Designing a nanobody against an ABM domain-containing protein

The target, an ABM domain-containing protein from Caldilineaceae bacterium: MAWSTVVEFVHEYIVRDEARGRFELTFGPGGAWSNLFTRAAGFRGITVLRDKHTPQRFLTIEVWDSEEVRAAALHDHATAYAELEASLHPWIESSAAIGVFGIVNEATVRPPGSPRRRSADGTRGGRRPPHA

The starting nanobody: QVQLQESGGGLVQAGGSLRLSCAASGTTFRYFSFGWYRQAPGKERELVASISRDGSTYYADSVKGRFTISRDNAKNTVYLQMNSLKPEDTAVYYCAVLLGLFFGGRPEVLYWGQGTQVTVSS

This is the structural model for those sequences.
Amino acid sequence: MAWSTVVEFVHEYIVRDEARGRFELTFGPGGAWSNLFTRAAGFRGITVLRDKHTPQRFLTIEVWDSEEVRAAALHDHATAYAELEASLHPWIESSAAIGVFGIVNEATVRPPGSPRRRSADGTRGGRRPPHA
Amino acid sequence: QVQLQESGGGLVQAGGSLRLSCAASGTTFRYFSFGWYRQAPGKERELVASISRDGSTYYADSVKGRFTISRDNAKNTVYLQMNSLKPEDTAVYYCAVLLGLFFGGRPEVLYWGQGTQVTVSS
């Protein structure tokens, strides 16, 4: 059984109402944040969540192979990252690092709308811990 | 790889002063924010002061008016001037490279230093 080694970095942003669209574009596909790390070794992606009840509130979830890999990438791109952060300054009311997380491998729910996999492995529909 | 080396800790009597230094080895010092944290025995590590790339500062209420953080980009060094020291200031002090915006909320620490002991006697 392969263990997930990815880590997820979660940040919260409170974005000024007039800047929400620009914020979404910056962190979305093809945006300036994503493009900064598109070719970085060990970067796996970023997800942007907007709070449905508090539209100024966003979470970003960065997925990396490890904390060390992310730290190296940020160091290697420090100038461009600093410029990006400065450009966000007028858009952001507040921000916070929420935490660094690993995925817990005890999922009991298949995500809705997942593409069917073509695997012939008999364990496909019944992934379970080795005992129970 | 950024390495942080703290110095200037030691034993001092209450009411005294110390200046901590944090030398950063790395070519990107001016693009980072920095913080000083402290950890007393049995306590969680807490942010004491931070300084952004543009020189904006933050201080915990417990040290406001007594401590001053500063940076010298030419020397790649961050300082913490600690005046009017109290026994409650006794802790290991850590320098940290910070990431993220400082408009409130918890900053992200990218790199930690090894720490320097500050002991304030009665």
């Amino acid at each position: 059984m392969a263990w997930s080694t990815v880590v997820e970095f979660v940040h919260e942003y409170i974005v000024r109402d007039e800047a929400r669209g620009r914020f979404e574009l910056t962190f979305g596909p093809g945006g300036a944040w994503s493009n900064l790390f598109t070719r970085a070794a060990g970067f796996r992606g970023i997800t942007v969540l907007r709070d449905k009840h508090t539209p100024q509130r966003f979470l970003t979830i960065e997925v990396w192979d490890s904390e060390e890999v992310r730290a190296a990438a940020l160091h290697d791109h420090a100038t461009a990252y600093a410029e990006l952060e400065a450009s966000l300054h007028p858009w952001i009311e507040s921000s916070a690092a929420i935490g660094v997380f690993g995925i817990v491998n005890e999922a009991t729910v298949r995500p809705p709308g997942s593409p069917r996999r073509r695997s012939a492995d008999g364990t496909r529909g019944g992934r379970r811990p080795p005992h129970a | 790889q950024v390495q942080l080396q703290e110095s200037g800790g030691g034993l001092v009597q209450a009411g005294g002063s110390l200046r901590l230094s944090c030398a950063a080895s790395g070519t990107t010092f001016r693009y980072f924010s920095f913080g000083w944290y402290r950890q007393a025995p049995g306590k969680e590590r807490e942010l004491v002061a931070s300084i952004s790339r543009d020189g904006s500062t933050y201080y915990a209420d417990s040290v406001k008016g007594r401590f001053t953080i500063s940076r010298d980009n030419a020397k790649n060094t961050v300082y913490l001037q600690m005046n009017s020291l109290k026994p409650e200031d006794t802790a290991v002090y850590y320098c940290a490279v910070l990431l993220g915006l400082f408009f409130g909320g918890r900053p992200e620490v990218l790199y930690w230093g090894q720490g320097t002991q500050v002991t304030v006697s009665s």

All structures and binding outcomes here are computed rather than measured, so they may be mistaken.

What does G100H do in the binder's CDR3 loop? The modelled interface improves, and this variant becomes the current lead. Glycine offers only a backbone hydrogen bond to target E85. Histidine keeps that bond, rests against target H11 and hydrogen-bonds to target Y81. Its ring probably helps by filling empty space while supplying a polar partner.

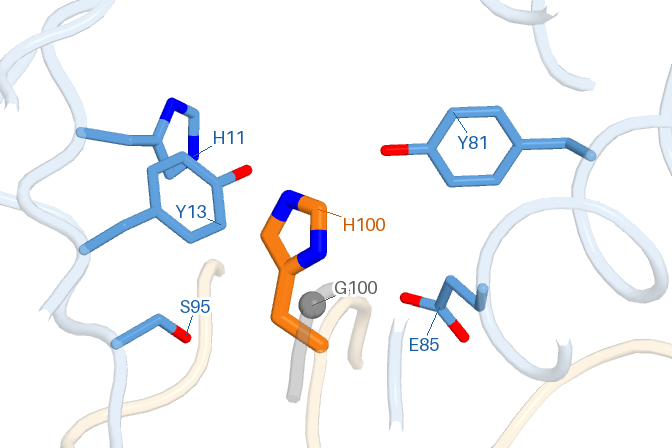
G100H, with the old residue in gray, the new one in orange and target H11, Y13, Y81, E85 and S95 in blue. Each close-up shows one of several predicted models, with close polar atoms joined by dashes; only those that persist from model to model count as bonds in the text.

How does the neighboring edit L99I fare? The modelled interface deteriorates sharply. Binder L99 lies against target Y81, whereas the isoleucine variant cannot be placed reliably on the target. The side chains are equal in size, so branching nearer the backbone may be the difficulty.

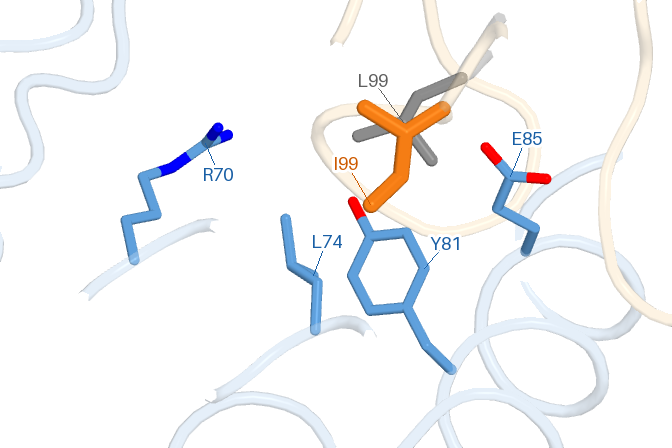
L99I overlaid on the earlier design's pose, near target R70, L74, Y81 and E85.

What follows from L99D+L110W, both in CDR3? The modelled interface deteriorates greatly. In the current lead, L99 meets target Y81 and L110 meets target A71 and L74, but the variant has no dependable binding arrangement. A charge at a nonpolar contact could be responsible, as could the bulk of tryptophan.

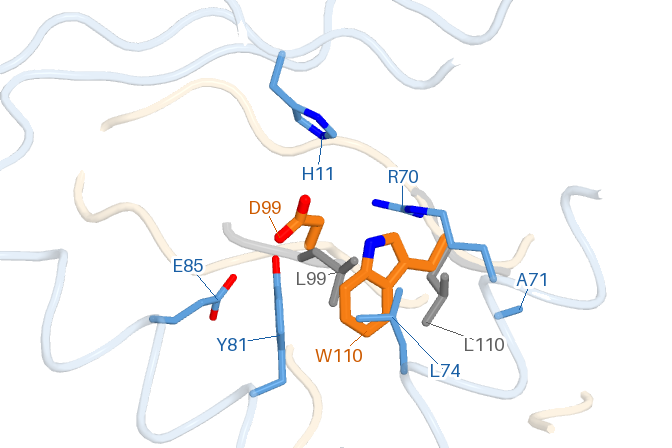
L99D+L110W superimposed on the earlier design's pose, with target A71, L74 and Y81 among the residues drawn.

Does F103L in CDR3 make a difference? Yes, the modelled interface deteriorates markedly. Phenylalanine nestles among target E85, L88, H89, I92 and S95, while leucine only grazes target E93, S94 and S95. Binder T28 and Y31 also lose contact with target A78. The broad aromatic ring seems to help seat the whole nanobody in a way the smaller leucine cannot.

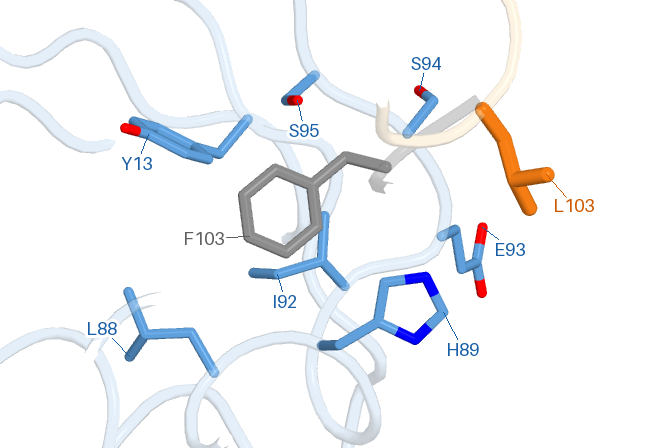
F103L beside target L88, H89, I92, E93, S94 and S95.

What happens with the CDR3 pair F102V+G105E? There is a large deterioration in the modelled interface. Binder F102 leans on target H89 and makes a backbone hydrogen bond to it, while G105 brushes target S95. No trustworthy pose emerges for the variant. Valine may reach too little of the target, or glutamate may strain a turn that glycine allows, but the effects cannot be separated.

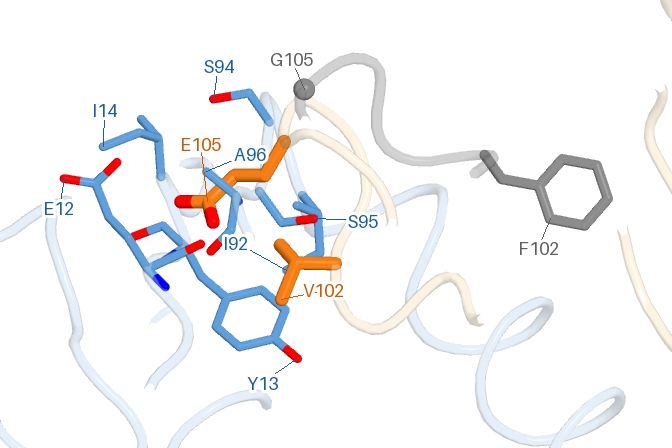
F102V+G105E placed on the earlier design's pose, near target Y13, I92, S94 and S95.

How does Y31R+H100G, spanning CDR1 and CDR3, compare with the current lead? Its modelled interface deteriorates substantially. Binder Y31 touches target A78 and T79; arginine keeps T79 and forms a salt bridge with target E83. Glycine at binder position 100 gives up the side-chain contacts with target H11 and Y81. Undoing the earlier histidine gain probably explains part of the drop, and the new salt bridge does not rescue the pair.

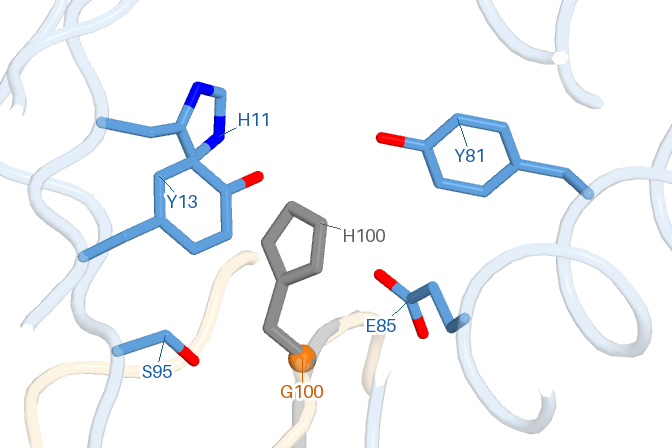
The H100G edit, with target H11, Y13, Y81, E85 and S95.

What is the effect of F32W+Y111D, also in CDR1 and CDR3? This pair improves the modelled interface, and both edits join G100H in the current lead. Binder F32 reaches only target A78, but tryptophan spreads across L74, H75 and A78 on the target's helical surface. Binder D111 trades the tyrosine's contact with target A71 for a hydrogen bond to target H75, which binder V2 and L110 now touch too. Fuller coverage around H75 plausibly accounts for the gain, though this variant cannot credit either edit alone.

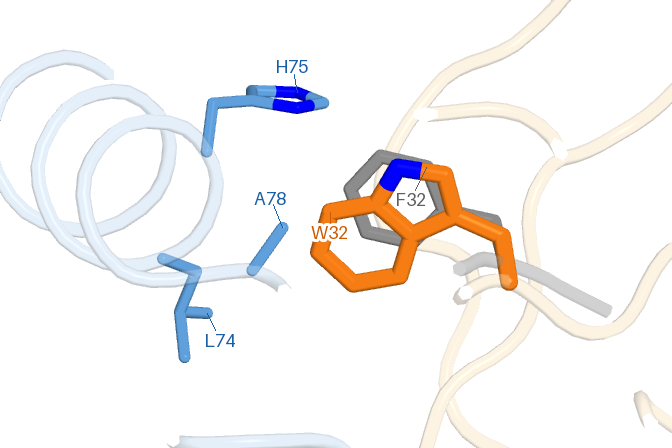
The F32W edit next to target L74, H75 and A78.

Where does H100L+G105S take the design? The modelled interface deteriorates. In the current lead, H100 hydrogen-bonds to target H11, Y13 and Y81, and through its backbone to target E85. Leucine retains only packing against H11. Binder S105, like glycine, hardly meets target S95, and binder R106 loses its backbone bond to that residue. The missing polar contacts are a likely cause, although the serine may contribute.

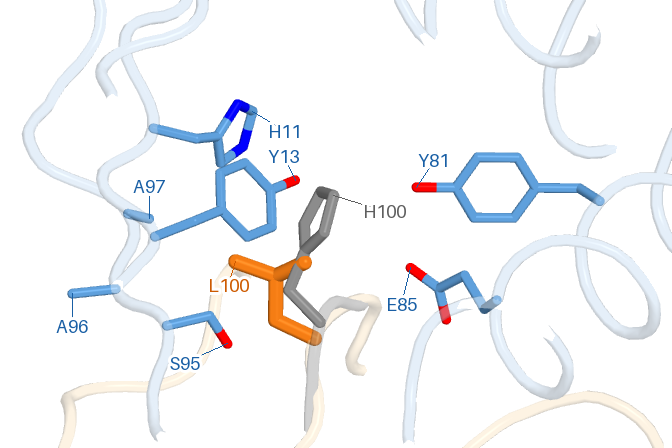
The H100L edit among target residues including H11, Y13, Y81 and E85.

What does L99I do now that the binder carries W32 and D111? It makes the modelled interface deteriorate. This time the variant has a pose, in which isoleucine touches target Y81 just as leucine does. The contacts do not explain the loss, but the repeated result suggests that leucine's shape matters here.

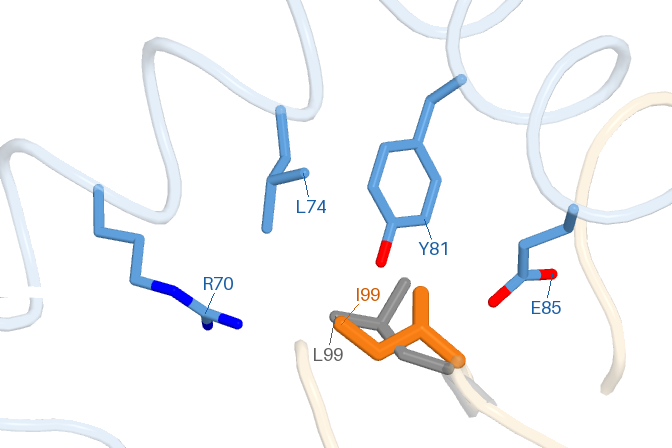
L99I alongside target R70, L74, Y81 and E85.

How does the design respond to G105A+R106L in CDR3? Its modelled interface deteriorates. Binder R106 pairs backbone to backbone with S95 and A97 on a target strand, lies against A96 and makes a further hydrogen bond to the A97 backbone. Leucine only skims A96 and A97, and binder position 105 stays in marginal contact with target S95. Since leucine could in principle make the same backbone bonds, one or both edits probably shift the loop off the strand.

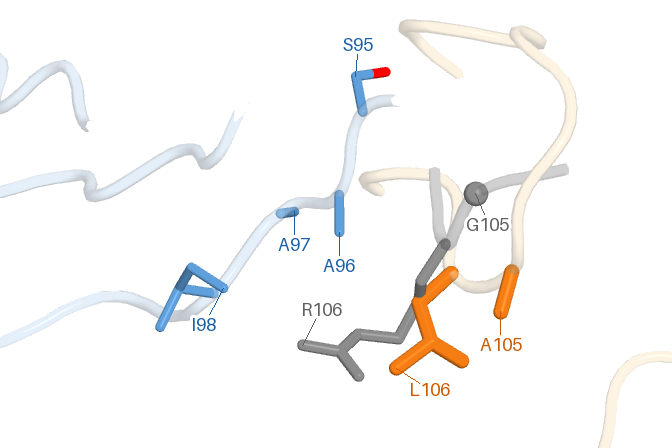
G105A+R106L beside target S95, A96, A97 and I98.

What comes of W32F+H100K? The modelled interface deteriorates severely. The current lead uses W32 to cover target L74, H75 and A78, and H100 to bond with target H11, Y13 and Y81. With both replaced, no reliable complex is predicted. A smaller ring at one site and a flexible, charged chain at the other may weaken separate footholds at once.

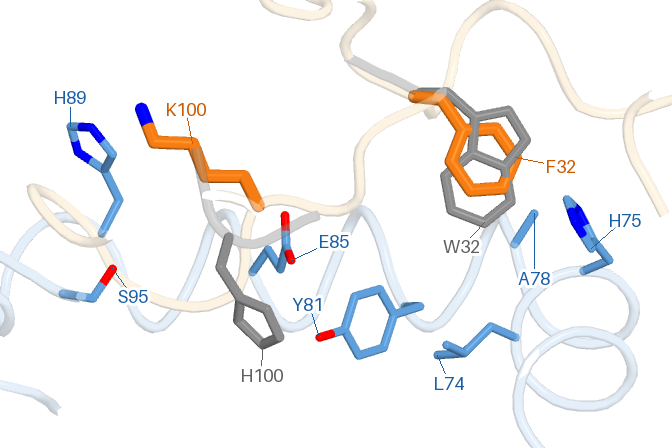
W32F+H100K overlaid on the earlier design's pose, near target L74, H75, A78, Y81 and E85.

And H100K by itself? The modelled interface still deteriorates, though less steeply. Lysine touches target H11 and Y13 and preserves the hydrogen bonds to target Y13, Y81 and E85, but lacks the one to H11. Histidine's compact, rigid ring may suit these aromatic surroundings better than a mobile positive charge. The milder drop also suggests that W32F adds to the damage in the paired variant.

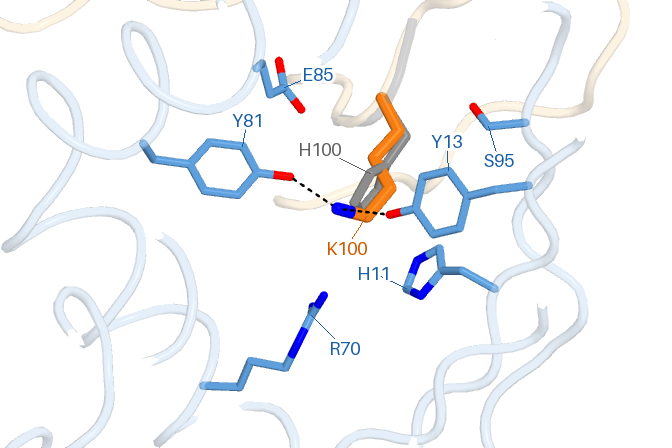
H100K with target H11, Y13, R70, Y81, E85 and S95.

What does F102Y+P107G change in CDR3? A steep deterioration of the modelled interface results. In the current lead, F102 rests on target H89, I92 and S95, whereas tyrosine finds no lasting contact. Binder position 107 scarcely reaches target A97 either way, yet binder L99 and H100 both lose their hold on target Y81. The added hydroxyl, the loss of proline's stiffness, or both may rearrange the loop.

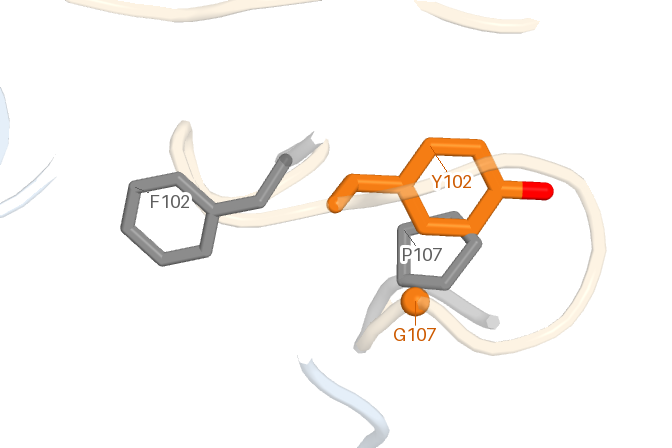
F102Y+P107G with the old binder overlaid on the new pose and no target residue near enough to draw.

How does F102M turn out? The modelled interface improves, and the edit is carried into the current lead. Where phenylalanine contacts target H89, I92 and S95, methionine lies along target E85, A86 and H89 and makes a backbone hydrogen bond to H89. Binder F103 gains contacts with target Y13 and E85, although binder H100 loses its hydrogen bonds to target H11 and Y13. A flexible, unbranched nonpolar chain may follow the helix more closely and let the neighboring ring settle.

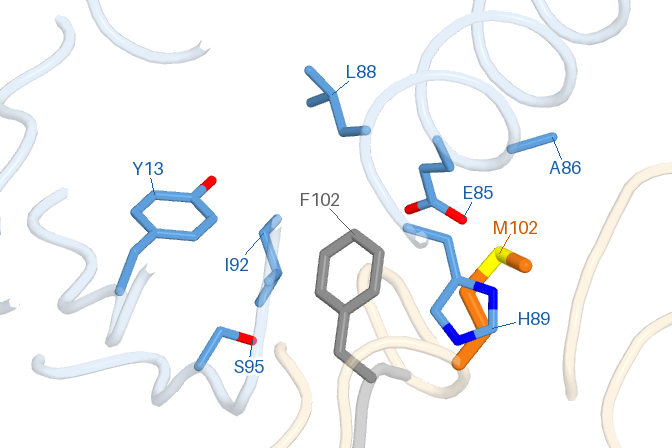
F102M near target Y13, E85, A86, L88, H89, I92 and S95.

What about E108W in CDR3? With this edit the modelled interface deteriorates. Glutamate forms a salt bridge with target R70, hydrogen-bonds to target H11 and touches target A97. Tryptophan keeps the latter contacts and spreads onto target F9, V10, G99 and V100, but the salt bridge disappears, as does the backbone bond between binder G104 and target S95. Wider packing apparently cannot repay those polar losses.

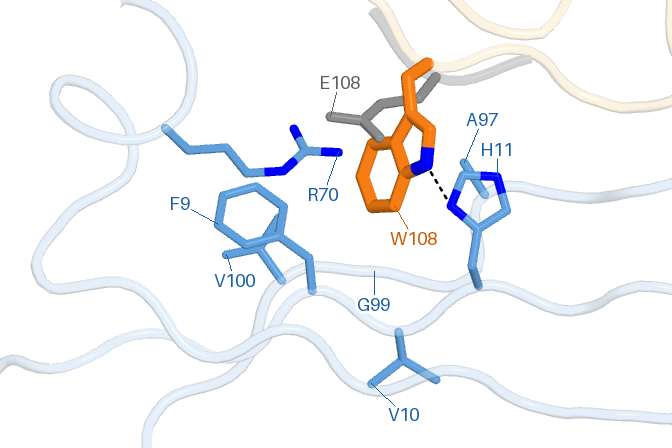
E108W amid target F9, V10, H11, R70, A97, G99 and V100.

What happens with L99Q? The modelled interface deteriorates heavily. Leucine sits against target Y81, while glutamine hydrogen-bonds to the backbone of target H89 and I92 with the nanobody in a different pose. Those bonds therefore add nothing to the existing interface, and a polar side chain seems a poor substitute at the Y81 contact.

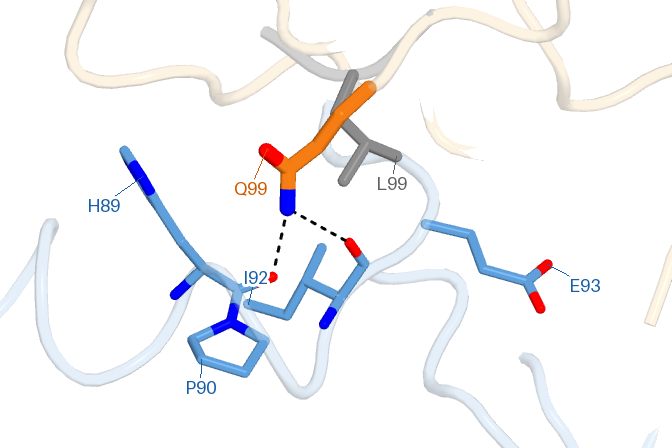
L99Q with the old binder superimposed on the new pose, near target H89, P90, I92 and E93.

The best design overall carries F32W+G100H+F102M+Y111D. Its modelled interface is greatly improved over the start and is predicted with confidence.

Its sequence: QVQLQESGGGLVQAGGSLRLSCAASGTTFRYWSFGWYRQAPGKERELVASISRDGSTYYADSVKGRFTISRDNAKNTVYLQMNSLKPEDTAVYYCAVLLHLMFGGRPEVLDWGQGTQVTVSS

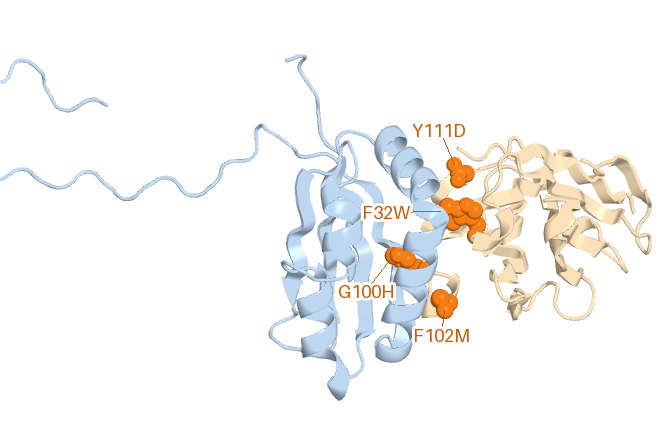
The whole final complex, with the target pale blue, the binder pale orange and the side chains that differ from the start as orange spheres.

The predictions favor a binder whose CDR3 engages both the helices and the strands of this target. At its center they favor leucine at binder position 99 against target Y81, and histidine at 100 to touch target H11 and hydrogen-bond to Y81. Position 102 does best with a flexible methionine along target E85, A86 and H89, and 103 with an aromatic ring against target L88, H89 and I92. Further along, binder G104 and R106 pair with the backbone of the target strand at S95 and A97, while binder E108 supplies a negative charge for target R70. Around target L74, H75 and A78, the favored combination is a large aromatic at binder position 32 and aspartate at 111, supported by binder L110.

The predictions argue against isoleucine or polar residues at binder position 99, glycine or lysine at 100, leucine at 103, and trading the salt bridge at 108 for bulk. Binder G105 and P107 are sensibly left alone, though the evidence comes only from paired edits. Extra contacts appear worthwhile only when the loop keeps its fit and its pairing with the target strand.